Substitutions in a nanobody against a Sphingomonas DUF6894 protein

The surface this nanobody (VHH) covers on its target, a DUF6894 domain-containing protein from Sphingomonas, consists mainly of a helical face that mixes hydrophobic and polar side chains and a neighbouring loop rich in aspartate and glutamate. All structures and binding outcomes here are computed predictions, with nothing measured in the laboratory.

Target sequence: MPRYFFDTDNHTHDGDNEGTDLADDDEARVQAIIFAGDYLRDHPGIVSAGNRFSVSVRDARDTILLTVVVTVEDPREPGE

Starting nanobody: QVQLQESGGGLVQAGGSLRLSCAASGSISSISSMGWYRQAPGKEREFVAAIITADYTRYRDSVKGRFTISRDNAKNTVYLQMNSLKPEDTAVYYCAAHLLEHHRLRAYWGQGTQVTVSS

Computed backbone of the complex, before any changes:
């Protein structure tokens, strides 16, 4: 089974040095979306107007397969 | 932490059916997906089926239309209905759960249940 790495970025990059084995890239994509959702639920203050949170999926060859990006816009405040 | 207990394996003739069960306990509210993997002797463990929190399901191509994954949320149990079984489906079947822990996606595994399909 291929190994995938889930890196997060929210002002500080947190590179995944463990990884997990998944069936294929499609499973990794699905898990990246769930990862981002669960992370936000547990850390609701992590994203504010003018910043972003992201989860990037890398394979064992260090190829970035996709990035899930989350932003919040507040139309009353210009972007930070 | 999650503990997984499989059941329902056994010996069946080709064309027959089995239903596997996997009961989850522990930190079950944090599970993002549950699924089934299998390993035949001398082969690598391979994906079979998964069910995700919103009832989104995935299957290995070779089992589509023959296997169905489902969940009973009241019992925290995931099932694999296996129909039209073939000798190549013979393997130890493992239940797995994925959760986010300490900023890492981690997998937890059951002990496995043997499925043997005779021709």
């Amino acid at each position: 089974m291929p190994r995938y790495f889930f890196d997060t970025d929210n002002h500080t990059h947190d590179g995944d040095n463990e990884g997990t084995d998944l069936a294929d890239d499609d499973e990794a994509r699905v898990q990246a979306i769930i990862f981002a959702g669960d992370y936000l639920r547990d850390h609701p203050g992590i994203v504010s107007a003018g910043n972003r949170f992201s989860v990037s999926v890398r394979d064992a060859r260090d190829t970035i397969l996709l990035t899930v990006v989350v932003t919040v816009e507040d139309p009353r405040e210009p972007g930070e | 932490q999650v503990q997984l207990q499989e059941s329902g394996g056994g010996l069946v003739q080709a064309g027959g059916s089995l239903r596997l069960s996997c009961a989850a306990s522990g930190s079950i509210s944090s599970i993002s997906s549950m699924g089934w993997y299998r390993q035949a002797p001398g082969k690598e463990r391979e994906f079979v089926a998964a069910i995700i929190t919103a009832d989104y399901t995935r299957y290995r191509d070779s089992v589509k239309g023959r296997f169905t994954i489902s969940r009973d949320n009241a019992k925290n149990t995931v099932y694999l209905q296996m129909n039209s079984l073939k000798p190549e489906d013979t393997a130890v079947y493992y239940c797995a759960a994925h959760l986010l822990e300490h900023h890492r996606l981690r997998a937890y595994w059951g002990q496995g249940t043997q499925v043997t399909v005779s021709s």

Residues are numbered sequentially along each chain, without an antibody numbering scheme, and belong to the nanobody unless marked as the target's. Each candidate is built on the best design so far and compared with it.

1. T53→S removes a methyl group from a CDR2 residue that has no lasting contact with the target. Predicted binding is essentially unchanged, and the starting design stays. Serine does not engage the target either, which probably explains the indifference, although L105 loses its contact with target F35.

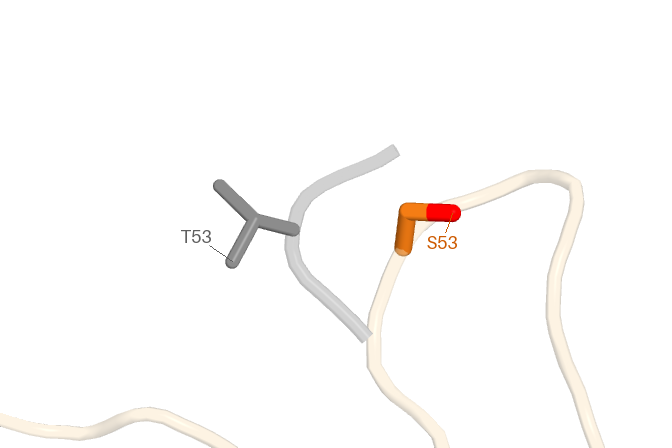
T53→S, with no target residue near enough to draw; close-ups show the old side chain in gray, the new one in orange and any target residues in blue. The close-ups each come from a single predicted structure, whose polar contacts are dashed; the text goes by what most predictions agree on, which may be fewer bonds.

2. I52→V + Y56→V + R104→S shortens side chains in two loops. In CDR2, I52 rests on target V30 and I34, and Y56 on target V30. In CDR3, R104 forms salt bridges with target D14, D16 and E18 and a hydrogen bond to the backbone of target G15. The candidate scores far below the starting design and is dropped. It cannot be placed reliably on the target. Losing the arginine's charge pairing is a plausible cause, but the substitutions are not separated here.

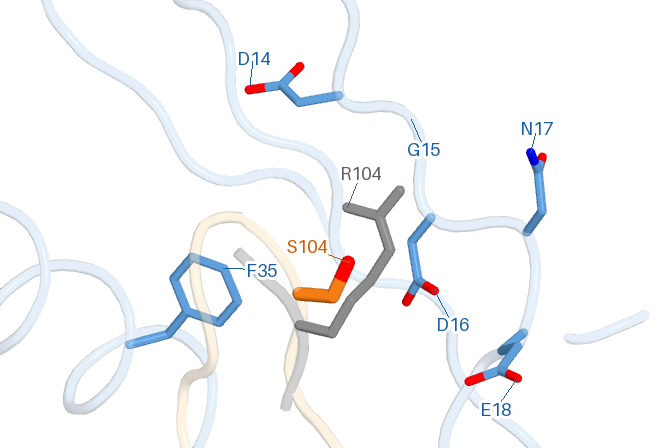
R104→S with target D14, G15, D16, N17, E18 and F35.

3. I52→T puts a smaller, more polar residue where isoleucine lies against V30 and I34 of the target helix. The predicted effect is neutral, so isoleucine remains. Threonine only grazes target I34, and contacts shift elsewhere: R58 replaces Y56 against target V30, H98 reaches target Q31, and F47 leaves target A23. This rearrangement may make up for the lost packing.

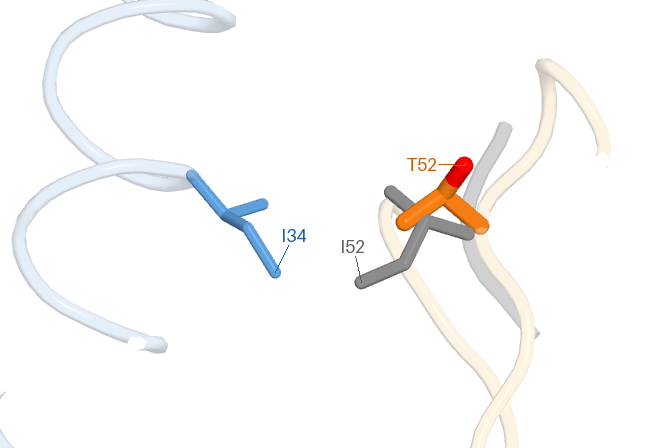
I52→T beside target I34, with the old binder laid onto the new pose.

4. S32→I places a branched hydrophobic side chain in CDR1, where serine touches target I34. Predicted binding is weaker, and the substitution is not kept. Isoleucine contacts both I34 and D38 of the target, while R104 loses its salt bridge to target E18. The cost may come from that loss or from setting a nonpolar group against a carboxylate.

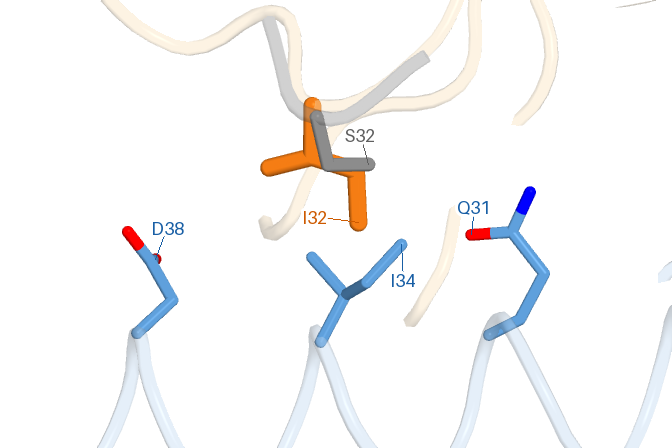
S32→I with target Q31, I34 and D38.

5. I52→M exchanges the isoleucine on target V30 and I34 for a longer, unbranched side chain. This is predicted to stabilize the complex, and the candidate becomes the best design so far. Methionine keeps those contacts and extends to target E27 and Q31, and L100 now also meets target I34. A flexible chain may fit the helix more closely in this pose, though the neutral result with threonine suggests that packing here is optional.

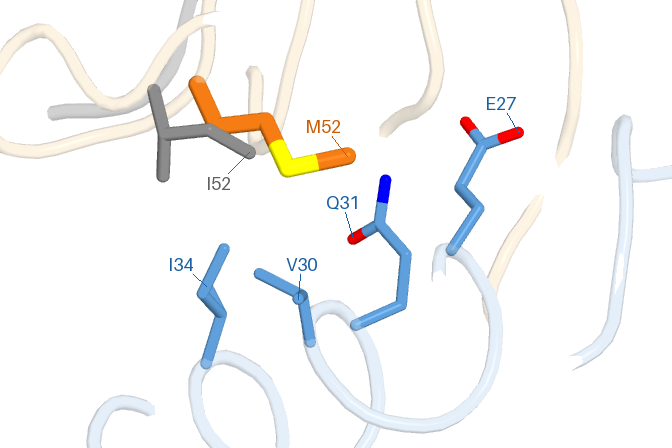
I52→M with target E27, V30, Q31 and I34.

6. R106→F replaces a CDR3 arginine, salt-bridged to target E18, with an aromatic ring. Predicted binding is greatly reduced, and arginine stays. The ring merely brushes target T20, and a new backbone hydrogen bond from L105 to that residue does not compensate. The likely explanation is that a positive, well-hydrated side chain suits the edge of the acidic loop much better than a bulky nonpolar one.

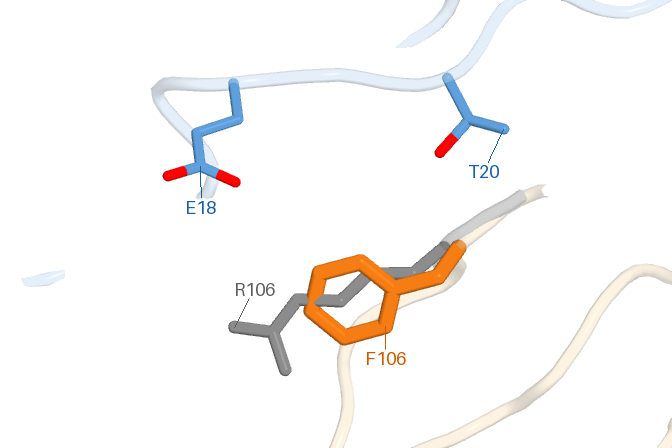
R106→F with target E18 and T20.

7. H98→F changes a CDR3 histidine that lies against target L22 and hydrogen-bonds to the backbone of target D21. The candidate scores above the best design so far and takes its place, carrying both M52 and F98. Phenylalanine gives up the hydrogen bond but stays on target L22, and a nonpolar ring is probably the better partner for leucine. Hydrogen bonds also appear from S32 to target D38 and from framework Y37 to target E27, and these may contribute.

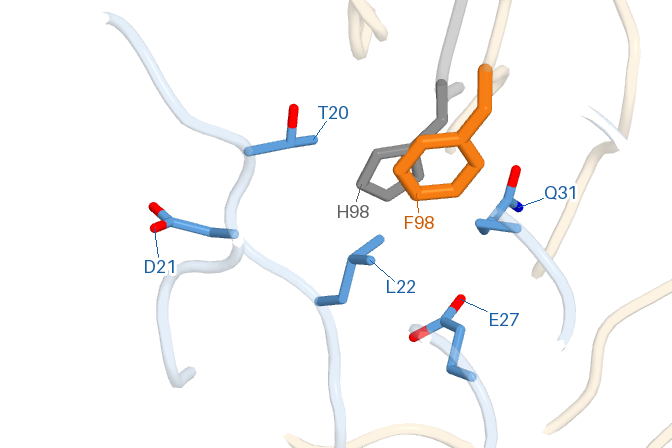
H98→F with target T20, D21, L22, E27 and Q31.

8. S32→W + Y56→D + L105→V alters every CDR. S32 hydrogen-bonds to target D38, and Y56 touches target V30. L105 sits among target F6, T20, Q31 and F35, with a backbone hydrogen bond to that threonine. The predicted effect is strongly negative, and none of the substitutions is retained. No dependable bound structure emerges, so the causes are conjecture: valine may underfill the leucine's site, tryptophan may crowd the helix, and aspartate adds negative charge near an acidic surface.

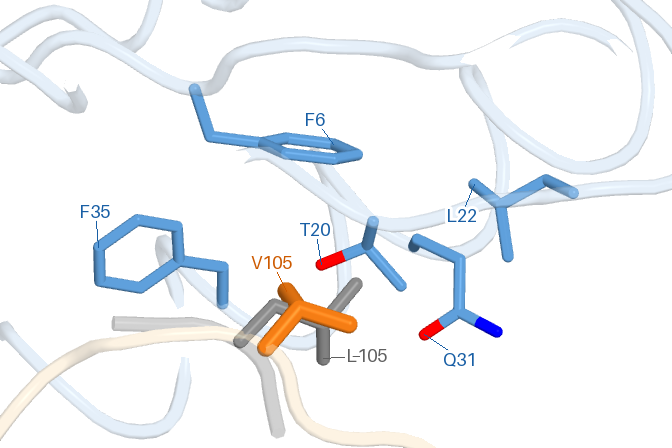
L105→V with target F6, T20, L22, Q31 and F35.

9. L100→Y enlarges a CDR3 residue that rests on F35, D38 and Y39 of the target helix. Predicted binding is reduced, so leucine remains. Tyrosine touches the same residues plus target D42, and H103 gains a hydrogen bond to target D14. These added contacts do not explain the decline; the rigid ring may simply fit less comfortably.

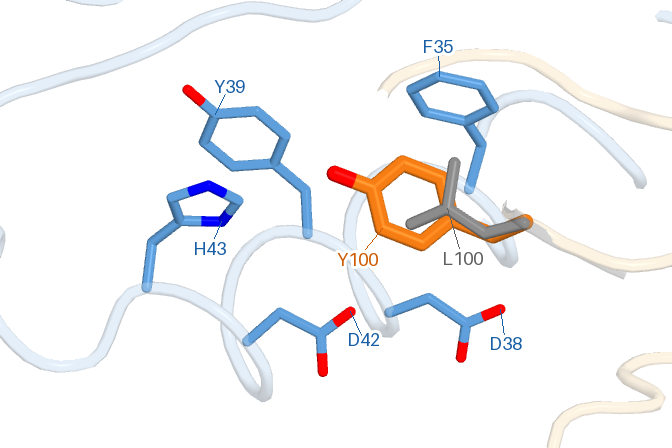
L100→Y with target F35, D38, Y39, D42 and H43.

10. R104→E reverses the charge of the residue that pairs with target D14, D16 and E18 and bonds to the backbone of target G15. The substitution is predicted to destabilize the complex severely and is discarded. Glutamate makes only glancing contact with target D16 and F35. Nearby, L100 loses target Y39 and L105 loses target F35. Repulsion from the acidic loop probably unsettles the neighbouring CDR3 packing as well.

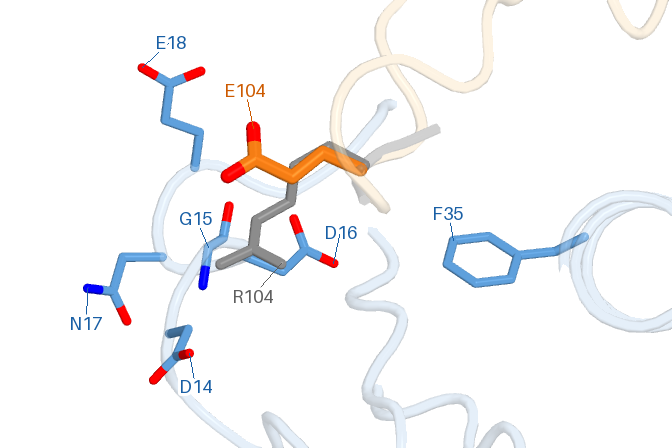
R104→E with target D14, G15, D16, N17, E18 and F35.

11. T53→S comes up again, now alongside M52 and F98, with the threonine still making no regular contact. The candidate scores level with the best design so far and is not adopted. Serine likewise stays clear of the target. A salt bridge from R106 to target E18, which comes and goes between models, reappears without evident benefit.

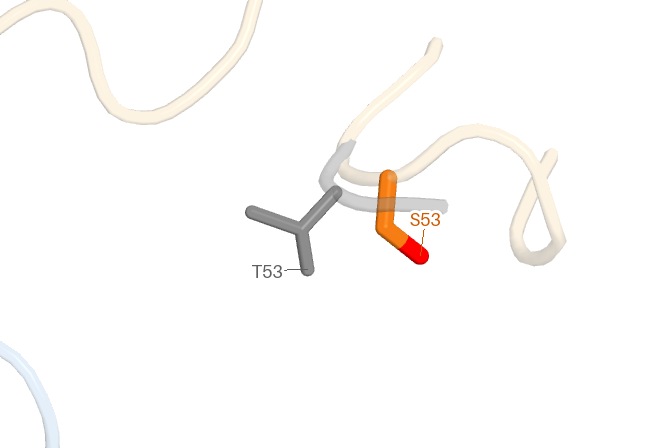
T53→S, with no target residue close enough to be shown.

12. H103→A cuts a CDR3 histidine that leans on target Y39 back to a methyl group. The predicted effect is negative, and histidine is kept. Alanine scarcely reaches target D14, F35 and Y39, and the adjacent R104 lets go of target E18. The ring seems to supply packing of its own and may also help position the arginine.

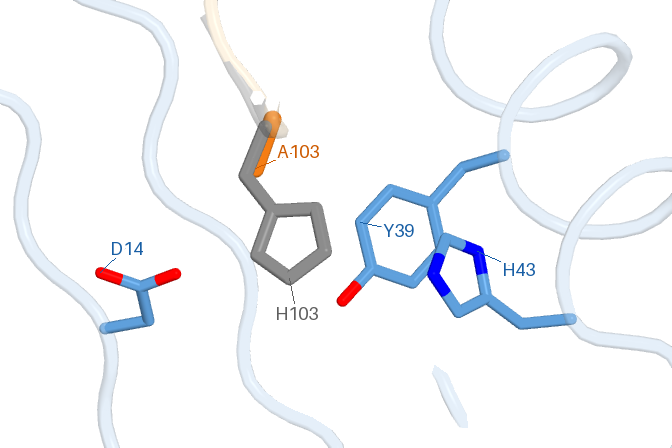
H103→A with target D14, Y39 and H43.

13. F98→N + R104→H + L105→T falls entirely within CDR3. F98 covers target L22, R104 pairs with the target's acidic loop, and L105 nestles among target F6, T20, Q31 and F35. Predicted binding is much weaker, and the candidate is set aside. Its position on the target is too uncertain to assign contacts. Making hydrophobic residues polar while removing most of the charge at 104 probably undermines both kinds of interaction, though each substitution's share is unknown.

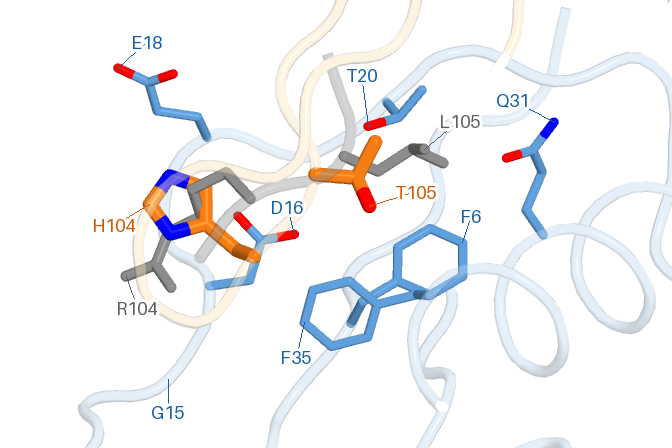
R104→H + L105→T with target F6, G15, D16, E18, T20, Q31 and F35.

14. A54→G removes the methyl group of a CDR2 residue with no consistent target contact. The candidate scores below the best design so far, which keeps its alanine. Glycine makes no contact either, while S32 loses its hydrogen bond to target D38 and R106 gains a salt bridge to target E18. The contacts offer no clear explanation, but glycine may make the loop too flexible.

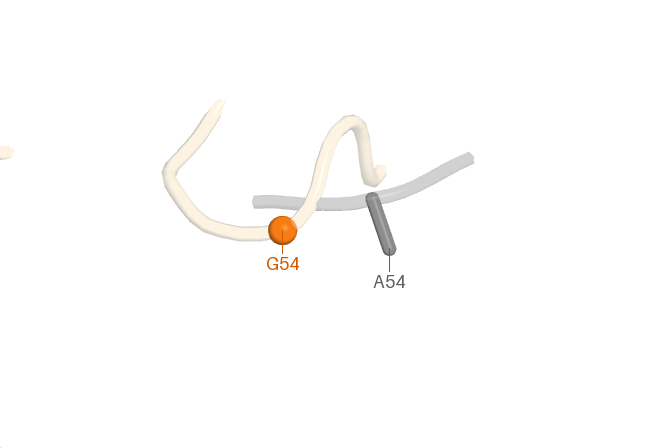
A54→G, with no target residue within drawing distance.

15. S33→L + M52→H + R58→K changes residues facing the target helix. S33 in CDR1 hydrogen-bonds to target Q31, and M52 touches target I34. R58 in CDR2 pairs with target D24 while lying along target E27 and V30. The combination is predicted to destabilize the complex and is not carried forward. L33 touches target Q31 without the hydrogen bond, and H52 stays on target I34. K58 pairs with target D24 and D26 but lacks the arginine's packing. The lost hydrogen bond or the lost packing could be responsible, though neither is tested alone.

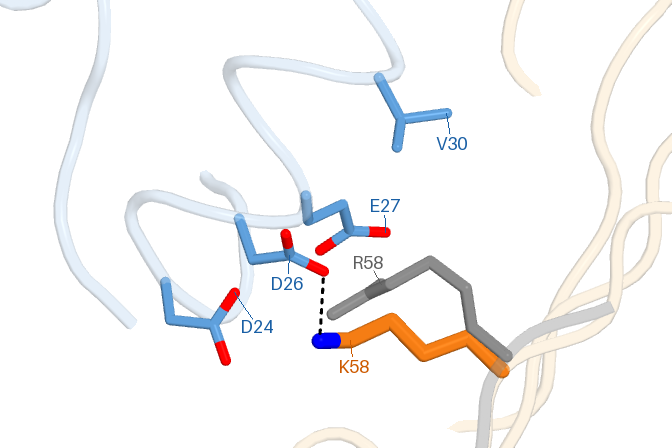
R58→K with target D24, D26, E27 and V30.

16. R104→K keeps the positive charge at the position that bridges target D14, D16 and E18 and bonds to the backbone of target G15. Predicted binding is sharply reduced, and arginine stays. Lysine holds only the backbone hydrogen bond. Charge alone appears insufficient: arginine's flat guanidinium group can donate hydrogen bonds across a span that lysine's compact amine cannot cover.

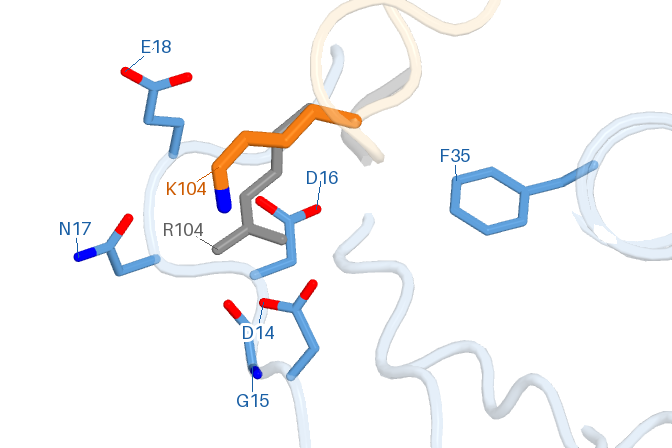
R104→K with target D14, G15, D16, N17, E18 and F35.

17. M34→V + M52→T + R106→K makes a substitution in each CDR. M52 rests on target I34, whereas the nanobody's M34 and R106 have no persistent target contact in the current model. Predicted binding is improved, and all three substitutions are carried forward. V34 stays off the target, T52 only skims target I34, and K106 forms a salt bridge with target E18. Framework Y37 also gains contact with target A23. The salt bridge or a subtle resettling of the loops could help, but no single substitution can be credited.

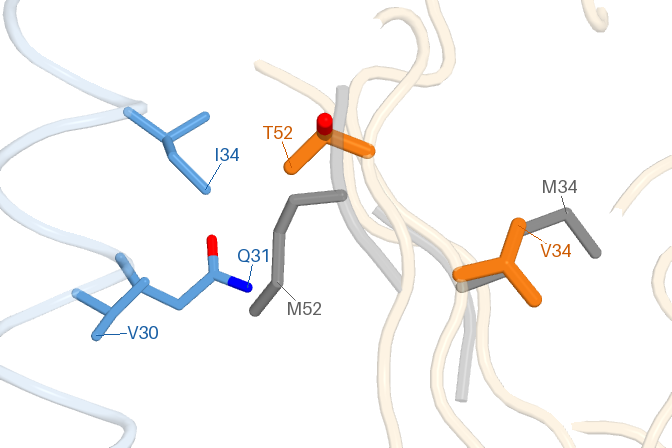
M52→T + M34→V with target V30, Q31 and I34.

18. K106→R restores arginine where lysine pairs with target E18. Predicted binding is about the same, so lysine remains. Arginine makes the same salt bridge, suggesting that either positive residue serves. The previous gain therefore more likely involves V34, T52 or both than lysine itself.

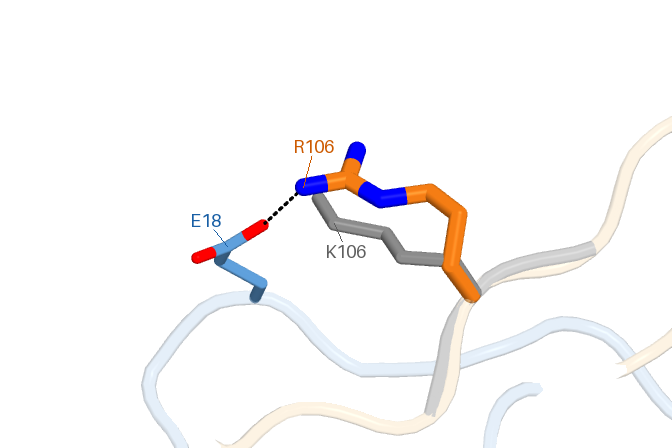
K106→R with target E18.

The best design overall is candidate 17, which differs from the start by M34→V + I52→T + H98→F + R106→K. It scores far above the starting design, and its interface is predicted with confidence.

Final nanobody: QVQLQESGGGLVQAGGSLRLSCAASGSISSISSVGWYRQAPGKEREFVAAITTADYTRYRDSVKGRFTISRDNAKNTVYLQMNSLKPEDTAVYYCAAFLLEHHRLKAYWGQGTQVTVSS

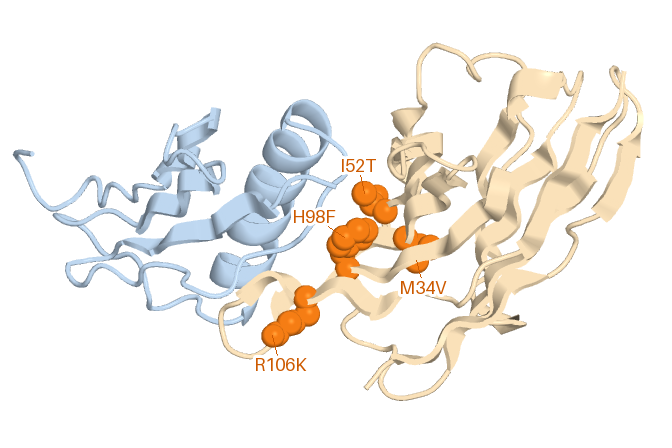
The whole final complex, with the target in pale blue, the nanobody in pale orange and the side chains that differ from the start as orange spheres.

The predictions favor a binder whose CDR3 meets the target's acidic loop with positive charge and the adjoining hydrophobic surface with closely fitting side chains. The clearest preference is for arginine at 104, against target D14, D16 and E18, where even lysine is a poor replacement. Position 106, near target E18, accepts lysine or arginine. Phenylalanine is favored over histidine at 98, on target L22, and leucine over tyrosine at 100, on target F35, D38 and Y39. Histidine is preferred to alanine at 103, beside target Y39. L105 occupies the site formed by target F6, T20, Q31 and F35 and looks important, although it is only changed together with other residues.

Around this core, the final model uses S32, S33 and Y37 for hydrogen bonds to target D38, Q31 and E27 respectively, and R58 for packing against target V30. Position 52 accommodates isoleucine, methionine or threonine, and 53 takes threonine or serine. The predictions argue against replacing R104, especially with an acid, and against a nonpolar ring at 106, a bulky hydrophobic residue at 32 or glycine at 54. At 32 and 100, larger side chains touch more of the target yet weaken predicted binding, so matching the local shape and polarity appears to matter more than adding contact.